The target was 2-amino-4-hydroxy-6-hydroxymethyldihydropteridine diphosphokinase from Vibrio.

Target sequence: MITTYIGVGTNVEREQHVLAAYQELQRLGENLLVSPIYECEPIGFSSKNFYNFVVAMRTELSLEELSHQLREIEFKWGREENAQKYQDRTLDLDIVLFGERVSKKKPELPRSDIYKYPFVTKPLYDLEPQLVIPGDGRTVADIWHAMQPVDSLKPVSFHF

Starting minibinder: MAEEFAKRIPSGENAKIFRETKAEMVKKGKSKEMINGFMWFTAQANKLGDKPLKDFLKSNLNLLRQ

This is the structural model for those sequences.
């Protein structure tokens, strides 16, 4: 088994999809740990704010099988609301890291978002700040601290 | 708040695993925000029953100790 880190994003019925993402990933791996959940503005065009987080888990799936399963989950959740056409009904699941794998081909690993987007870097930092990025040599903490200042993330505080 | 929440878990075994997992998060320096998310997921799993809750809690604890 290997440790993998899955980036999760949703901007539609965000609490429902956060829970759905966890339950789906629970079928693909074991020993799941969820980062803090962050609210952030969408990239590119005007839409609703996203919830973003990262899940760490152990998996017996190959990179190829995991990638296929994540695409199937994205399709499933997009399809279950197909009675009405909504622009922003998405559940995004991306492989951020897959053990020590380094690949220039899809899926690109380590995922370049680690270096670009606080909504990926910060959750990963929360999970494993001292994790050394394969093929890079820097830790997640090194990358996160070099990004500062960051003011684009708001931690979500759930009531229960 | 976490201790008040733990009292709402029906199974004493699950309440103990919850407290153990939270303690491990604190020991590992995990943020209050991470603990808040963990508690929310715990509440969701608790609605599903004792077994799903136990599985959720052990899943978190095992990764933390890995």
């Amino acid at each position: 088994m290997i440790t993998t880190y899955i980036g999760v994003g949703t901007n539609v019925e965000r609490e429902q999809h956060v829970l759905a993402a966890y339950q789906e990933l629970q079928r693909l791996g074991e020993n799941l740990l969820v980062s803090p959940i962050y609210e952030c503005e969408p990239i590119g065009f005007s839409s609703k704010n996203f919830y973003n987080f990262v899940v760490a888990m152990r998996t017996e799936l190959s990179l190829e099988e995991l990638s296929h399963q994540l695409r199937e989950i994205e399709f499933k959740w997009g399809r279950e609301e197909n009675a009405q056409k909504y622009q922003d009904r998405t559940l995004d699941l991306d492989i951020v890291l897959f053990g020590e794998r380094v690949s220039k081909k899809k899926p690109e690993l380590p995922r370049s978002d680690i270096y670009k987007y606080p909504f990926v870097t910060k959750p990963l930092y929360d999970l494993e700040p001292q994790l050394v990025i394969p093929g890079d040599g820097r830790t997640v903490a090194d990358i996160w601290h070099a990004m500062q200042p960051v003011d684009s993330l708001k931690p979500v505080s759930f009531h229960f | 708040m976490a201790e008040e929440f733990a009292k709402r878990i029906p199974s004493g075994e699950n309440a103990k695993i919850f407290r153990e997992t939270k303690a491990e998060m604190v020991k590992k320096g995990k943020s209050k925000e991470m603990i808040n998310g963990f508690m929310w997921f715990t509440a969701q799993a608790n609605k599903l029953g004792d077994k799903p809750l136990k599985d959720f809690l052990k899943s978190n604890l095992n990764l933390l100790r890995q």

All structures and effects on binding described here are a prediction model's estimates, presumably reasonable but not measured.

## Mutant 1: R8W

R8W lowered predicted affinity, and the starting design remained the parent. In binder helix 1, Arg8 had only grazed target Phe160, whereas the tryptophan lay against target Phe158. Elsewhere, binder Lys30 lost its hydrogen bond to the backbone of target Asp126, and binder Glu33 left target Pro155. The new aromatic contact apparently did not make up for such losses.

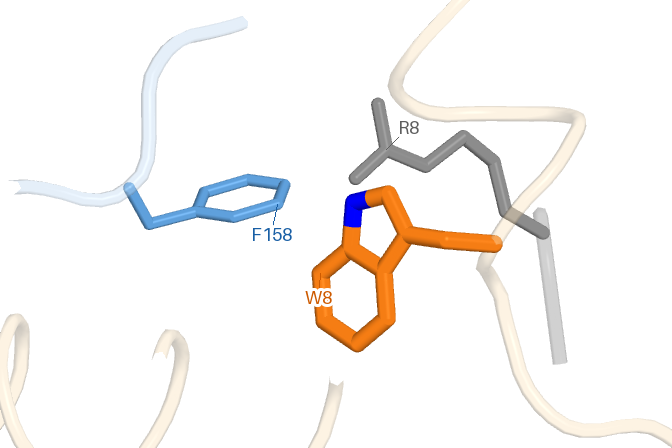
R8W beside target Phe158, with the old binder laid onto the new pose, the old side chain in gray, the new one in orange and the target in blue. Here and below, any dashes link polar atoms that lie close in one sampled model; the discussion ignores those that don't recur across predictions.

## Mutant 2: E33H

E33H made a far poorer predicted binder and was dropped. Glu33, in binder helix 3, had rested against target Pro36 and Pro155. The mutant could not be placed reliably on the target, so there were no new contacts to explain the size of the loss.

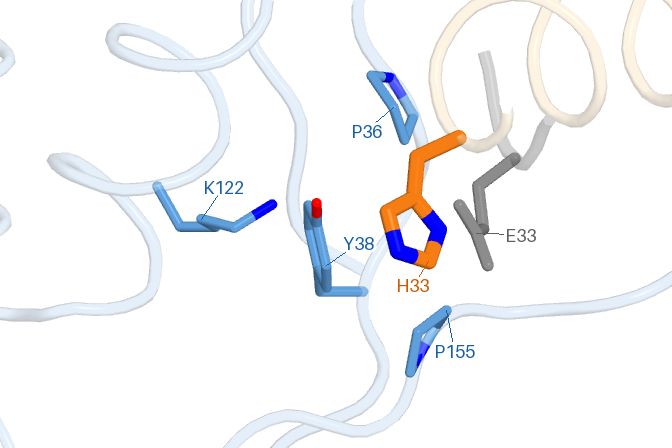
E33H with target Pro36, Tyr38, Lys122 and Pro155.

## Mutant 3: S59T

With S59T, the modelled interaction became much weaker, so serine stayed. Ser59, in binder helix 4, had hydrogen-bonded to the backbone of target Asn31 and Leu32. Threonine still touched Asn31 but made neither bond, and binder Lys30 also lost its bonds to the backbone of target Asp126 and Leu127. The added methyl group may have kept the hydroxyl from approaching the target backbone at a suitable angle.

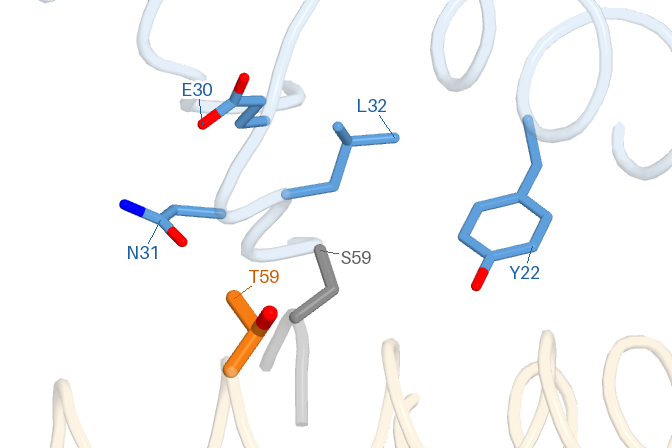
S59T with target Tyr22, Glu30, Asn31 and Leu32.

## Mutant 4: A45F

A45F outperformed the parent in silico and took its place. Ala45, in binder helix 3, had made no consistent contact, while phenylalanine reached Leu19, Tyr22 and Gln23 on a target helix. The ring probably covered a partly nonpolar surface that alanine was too short to reach. The gain came even though binder Trp40 lost contact with target Phe160 and binder Lys30 lost its backbone bond to target Asp126.

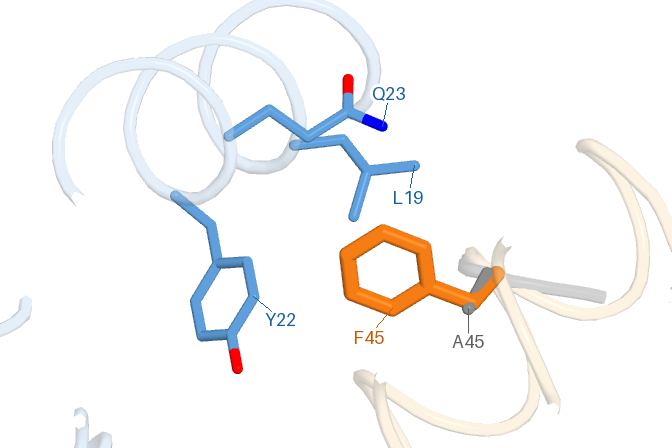
A45F with target Leu19, Tyr22 and Gln23, the old binder laid onto the new pose.

## Mutant 5: N60R

N60R left predicted affinity about level with the A45F parent and was not kept. Asn60, in binder helix 4, had only skimmed target Tyr22 and Leu33. Arginine settled against Leu33, plausibly through its long aliphatic stem, but binder Met34 lost contact with that same leucine. The replacement seemed to redistribute packing without a net benefit.

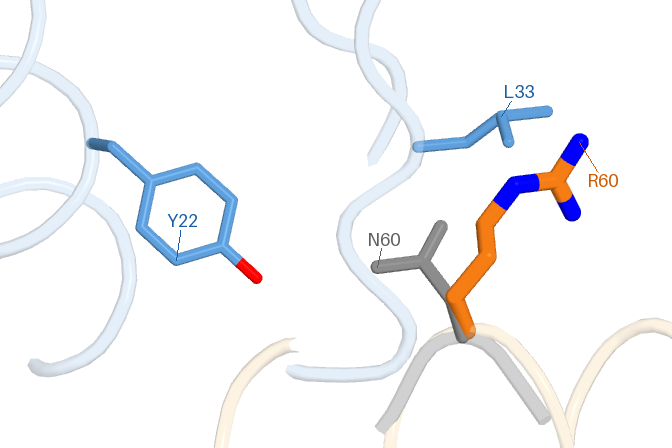
N60R beside target Tyr22 and Leu33.

## Mutant 6: F41E+F56Y

Predicted affinity fell sharply with F41E+F56Y, and the pair was discarded. Binder Phe41 had sat against target Val18, Leu19 and Val34, and binder Phe56 against target Tyr22. No dependable arrangement emerged for the mutant. Burying a carboxylate among nonpolar side chains is costly, which made F41E the likelier cause, although the two replacements were not tested separately.

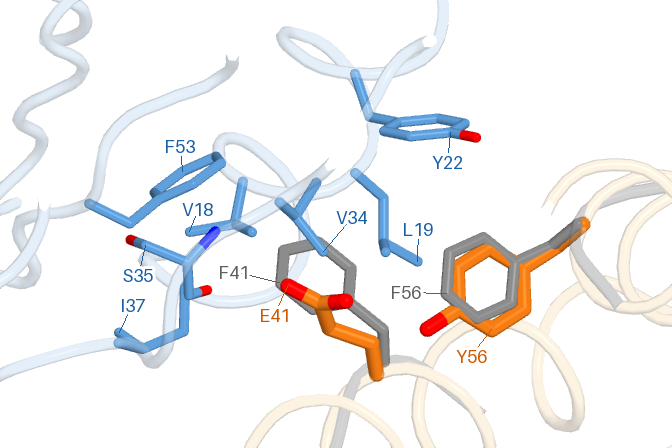
F41E+F56Y laid onto the parent's pose, with target residues including Val18, Leu19, Tyr22 and Val34.

## Mutant 7: N36Q

N36Q performed much like the parent in silico and was not carried forward. Asn36, in binder helix 3, had leaned on target Phe158, which the longer glutamine hardly met. Elsewhere, binder Ser31 gained a hydrogen bond to target Asp126, while binder Glu33 brought a like charge close to that aspartate. These changes may have roughly cancelled.

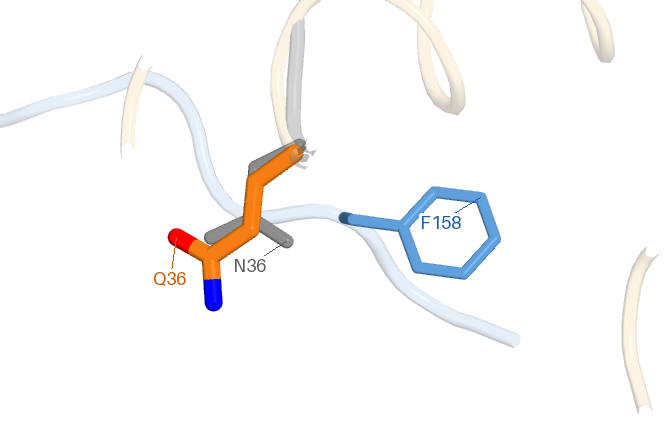
N36Q beside target Phe158.

## Mutant 8: F41V

F41V greatly weakened the modelled interaction, and the parent stood. In place of binder Phe41's contacts with target Val18, Leu19 and Val34, there was no reliably positioned complex. Since valine is also nonpolar, hydrophobicity alone appeared insufficient here. Its short, branched side chain probably could not fill the space occupied by the ring.

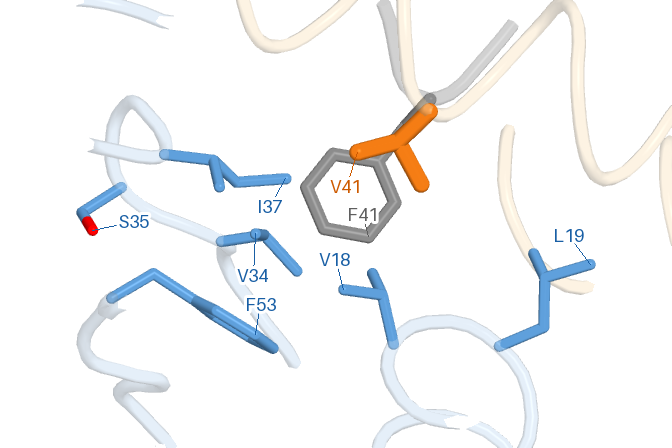
F41V among target Val18, Leu19, Val34, Ser35, Ile37 and Phe53.

## Mutant 9: L63Y

L63Y gave a better predicted binder and joined A45F in the parent. Leu63, in binder helix 4, had contacted target Asn31 and Leu33. Tyrosine preserved those contacts, reached target Ala56 and hydrogen-bonded to target Glu128. A ring with a polar tip seemed well suited to this mixed surface. Binder Gln66 also gained a hydrogen bond to target Asn31, and binder Trp40 returned to target Phe160, so the benefit could not be assigned to any single contact.

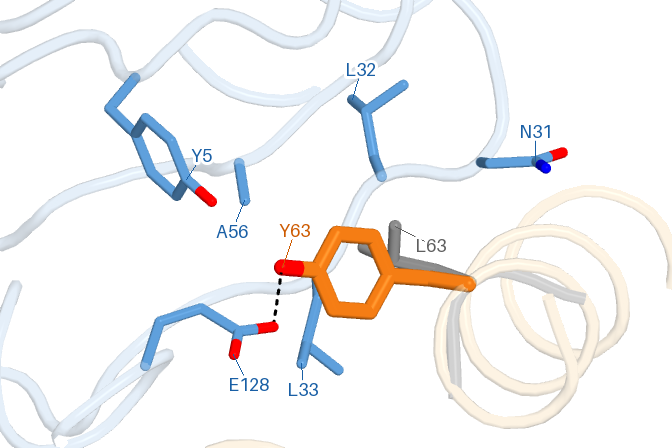
L63Y with target residues including Asn31, Leu33, Ala56 and Glu128, the old binder laid onto the new pose.

## Mutant 10: F41R+N62D

F41R+N62D underperformed the new parent in silico by a wide margin and was set aside. Binder Phe41 had contacted target Val18, Leu19, Tyr22 and Val34. Arginine kept only Val34 of these and added a hydrogen bond to the backbone of target Ser35. At binder position 62, aspartate largely withdrew from target Asn31.

The binder also shifted on the target, and its Asn36 lost hold of target Ser157 and Phe158. A charge in the nonpolar site was again a plausible cause, though this mutant alone could not separate the replacements.

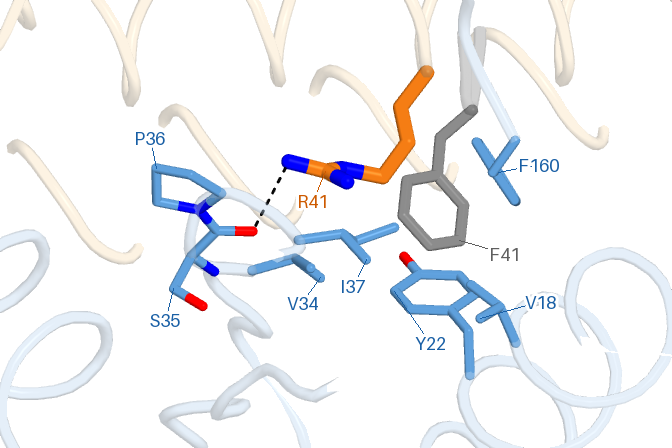
F41R with target residues including Val18, Tyr22, Val34 and Ser35.

## Mutant 11: G37S+A43N

G37S+A43N decreased predicted affinity, and neither replacement in binder helix 3 was kept. Gly37 had lacked a stable partner, whereas serine met target Pro36 and hydrogen-bonded to the backbone of target Ile37. Asparagine pressed against target Phe160, which Ala43 had only brushed.

Against these local gains, binder Lys30 and Ser59 lost their bonds to the backbone of target Leu127 and Asn31, respectively. Extra bulk at one or both positions may have disturbed the fit farther away.

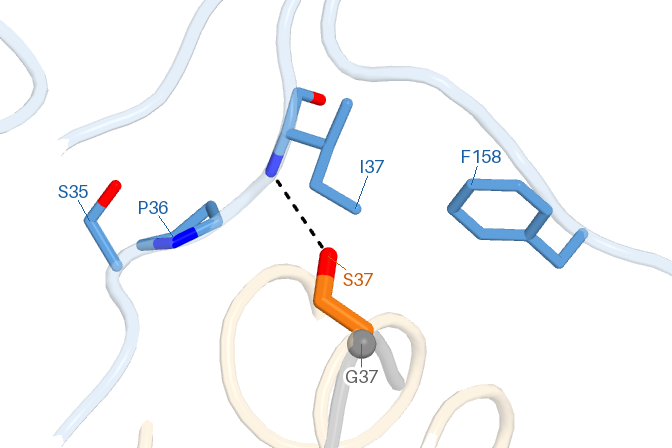
G37S with target Ser35, Pro36, Ile37 and Phe158.

## Mutant 12: N36E

The modelled interaction was about as strong with N36E as without it, and the parent was retained. Binder Asn36 had touched target Ser157 and Phe158 and hydrogen-bonded to the latter's backbone. Glutamate found no lasting contact. Either the asparagine contributed little, or new packing elsewhere, including binder Met1 on target Phe160 and binder Trp40 on target Ile37, compensated for its loss.

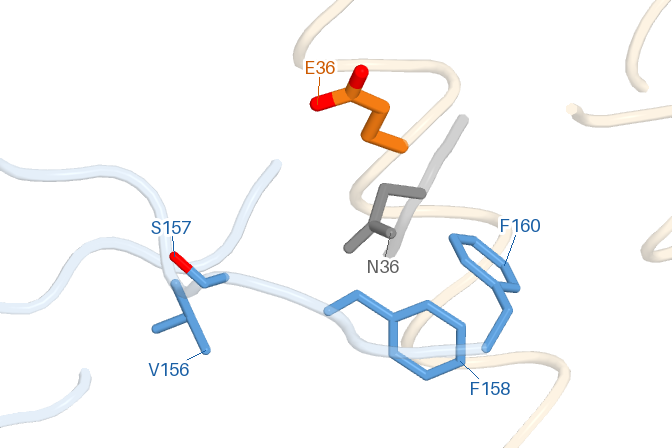
N36E with target Val156, Ser157, Phe158 and Phe160.

## Mutant 13: W40F+Y63F

W40F+Y63F brought no clear change in predicted affinity and was not adopted. Binder Trp40 had spanned target Glu15, Val18, Phe158 and Phe160, while the smaller ring contacted target Glu15, Ile37 and Val156. At binder position 63, phenylalanine kept the packing against target Asn31, Leu33 and Ala56 but lacked the hydroxyl that had bonded to target Glu128.

This suggested that the bond was dispensable, although W40F or new contacts between binder helix 1 and target Phe158 and Phe160 could have masked a cost.

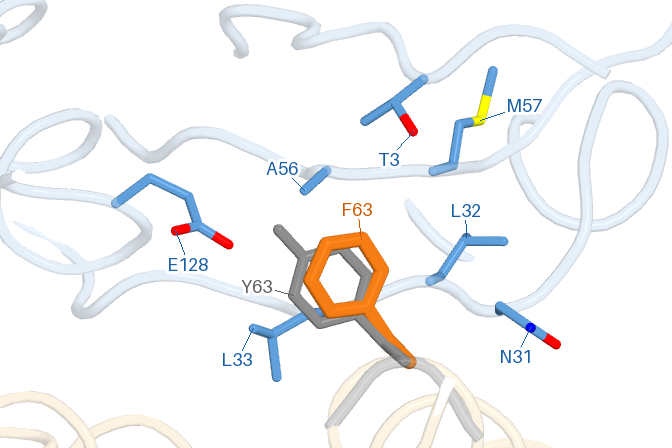
Y63F with target residues including Asn31, Leu33, Ala56 and Glu128.

## Mutant 14: N62D

On its own, N62D roughly matched the parent in silico and was left out. Binder Asn62 had lain against target Asn31, and aspartate made only glancing contact, so that interaction seemed to matter little. Because the parent was the same as for F41R+N62D, the result pointed to F41R as the main source of that pair's large loss.

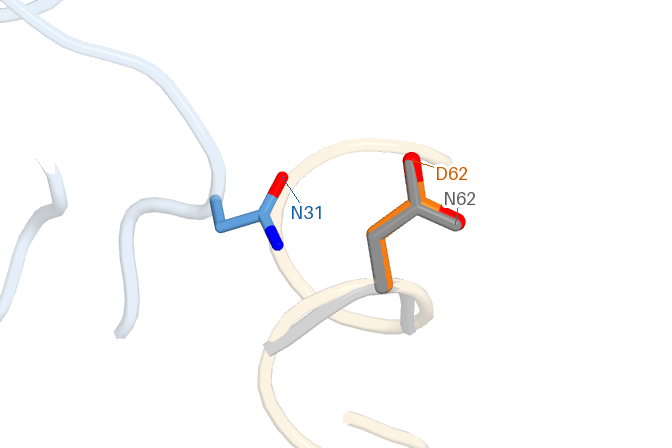
N62D beside target Asn31.

## Mutant 15: F5L+Q44A

Predicted affinity increased with F5L+Q44A, and both replacements entered the parent. In binder helix 1, Phe5 had contacted target Phe160, while leucine reached both Phe158 and Phe160. Binder Glu4 and Arg8 also came against target Phe160. In binder helix 3, alanine kept the contact that Gln44 had made with target Leu19, while Glu33 moved off target Pro36 and Pro155.

The smaller side chains may have let the binder settle more snugly on these nonpolar surfaces, but neither replacement could be credited alone.

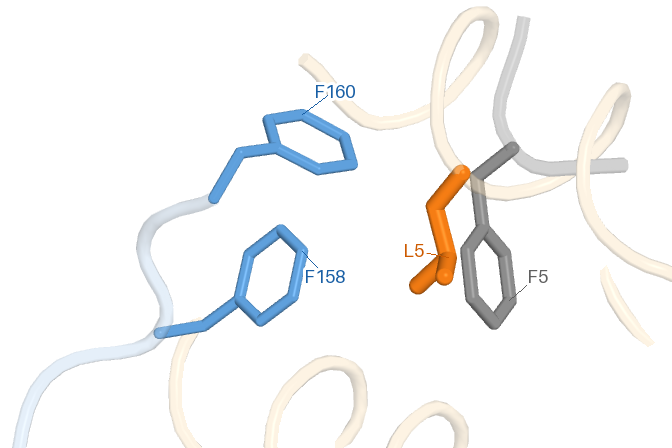
F5L beside target Phe158 and Phe160.

## Mutant 16: F41I

F41I produced a poorer predicted binder than the updated parent and was rejected. In that parent, binder Phe41 nestled among target Val18, Val34, Ile37 and Phe53. Isoleucine retained only Val34 and Ile37, and binder Asn36 lost its hydrogen bond to the backbone of target Phe158. As with valine, a branched aliphatic side chain seemed to lack the ring's reach and shape.

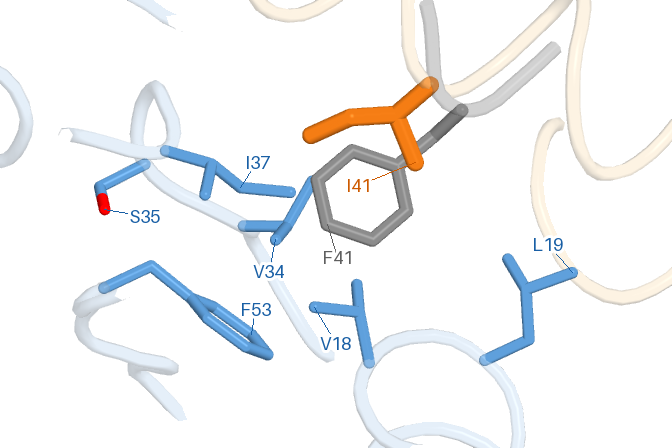
F41I among target Val18, Leu19, Val34, Ser35, Ile37 and Phe53.

## The resulting design

The best design overall carried F5L+Q44A+A45F+L63Y. It was a far better predicted binder than the starting sequence, and its interface was modelled with confidence.

Final sequence: MAEELAKRIPSGENAKIFRETKAEMVKKGKSKEMINGFMWFTAAFNKLGDKPLKDFLKSNLNYLRQ

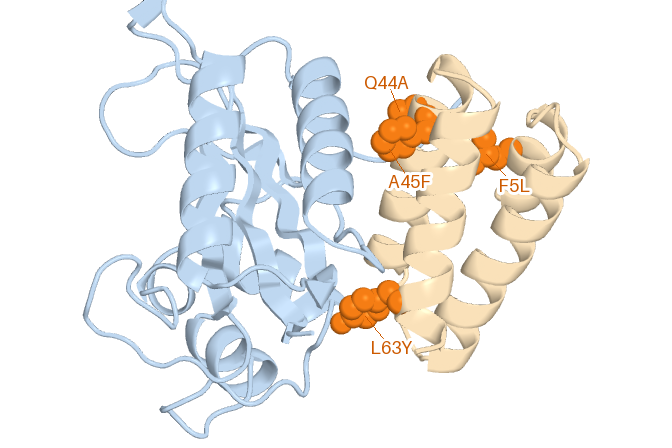
The whole final complex, with the target in pale blue, the binder in pale orange and the side chains that differ from the start as orange spheres.

## What the predictions favored

The predictions favored a nonpolar face on binder helix 3, centered on Phe41 against target Val18, Val34, Ile37 and Phe53. Every mutant that gave up this ring, for either a charged or a smaller aliphatic side chain, underperformed in silico. Phenylalanine at binder position 45 extended the face over target Leu19, Tyr22 and Gln23. Binder position 40 accepted tryptophan or, in a paired replacement, phenylalanine. Leu5 and Ala44 on the binder were favored together, with the leucine meeting target Phe158 and Phe160.

On binder helix 4, the preferred residues were serine at 59, bonded to the backbone of target Asn31 and Leu32, and an aromatic ring at 63, over target Asn31, Leu33 and Ala56. The replacements tried at binder positions 36, 60 and 62 made little difference to predicted affinity.

Besides replacing binder Phe41, the changes to avoid were S59T, R8W, the G37S+A43N pair and E33H, whose large penalty remained unexplained. R8W and G37S+A43N both added local contacts while hydrogen bonds to the target backbone were lost elsewhere. The predictions favored added bulk where it covered nearby target surface and left most of the existing fit intact, as at binder positions 45 and 63.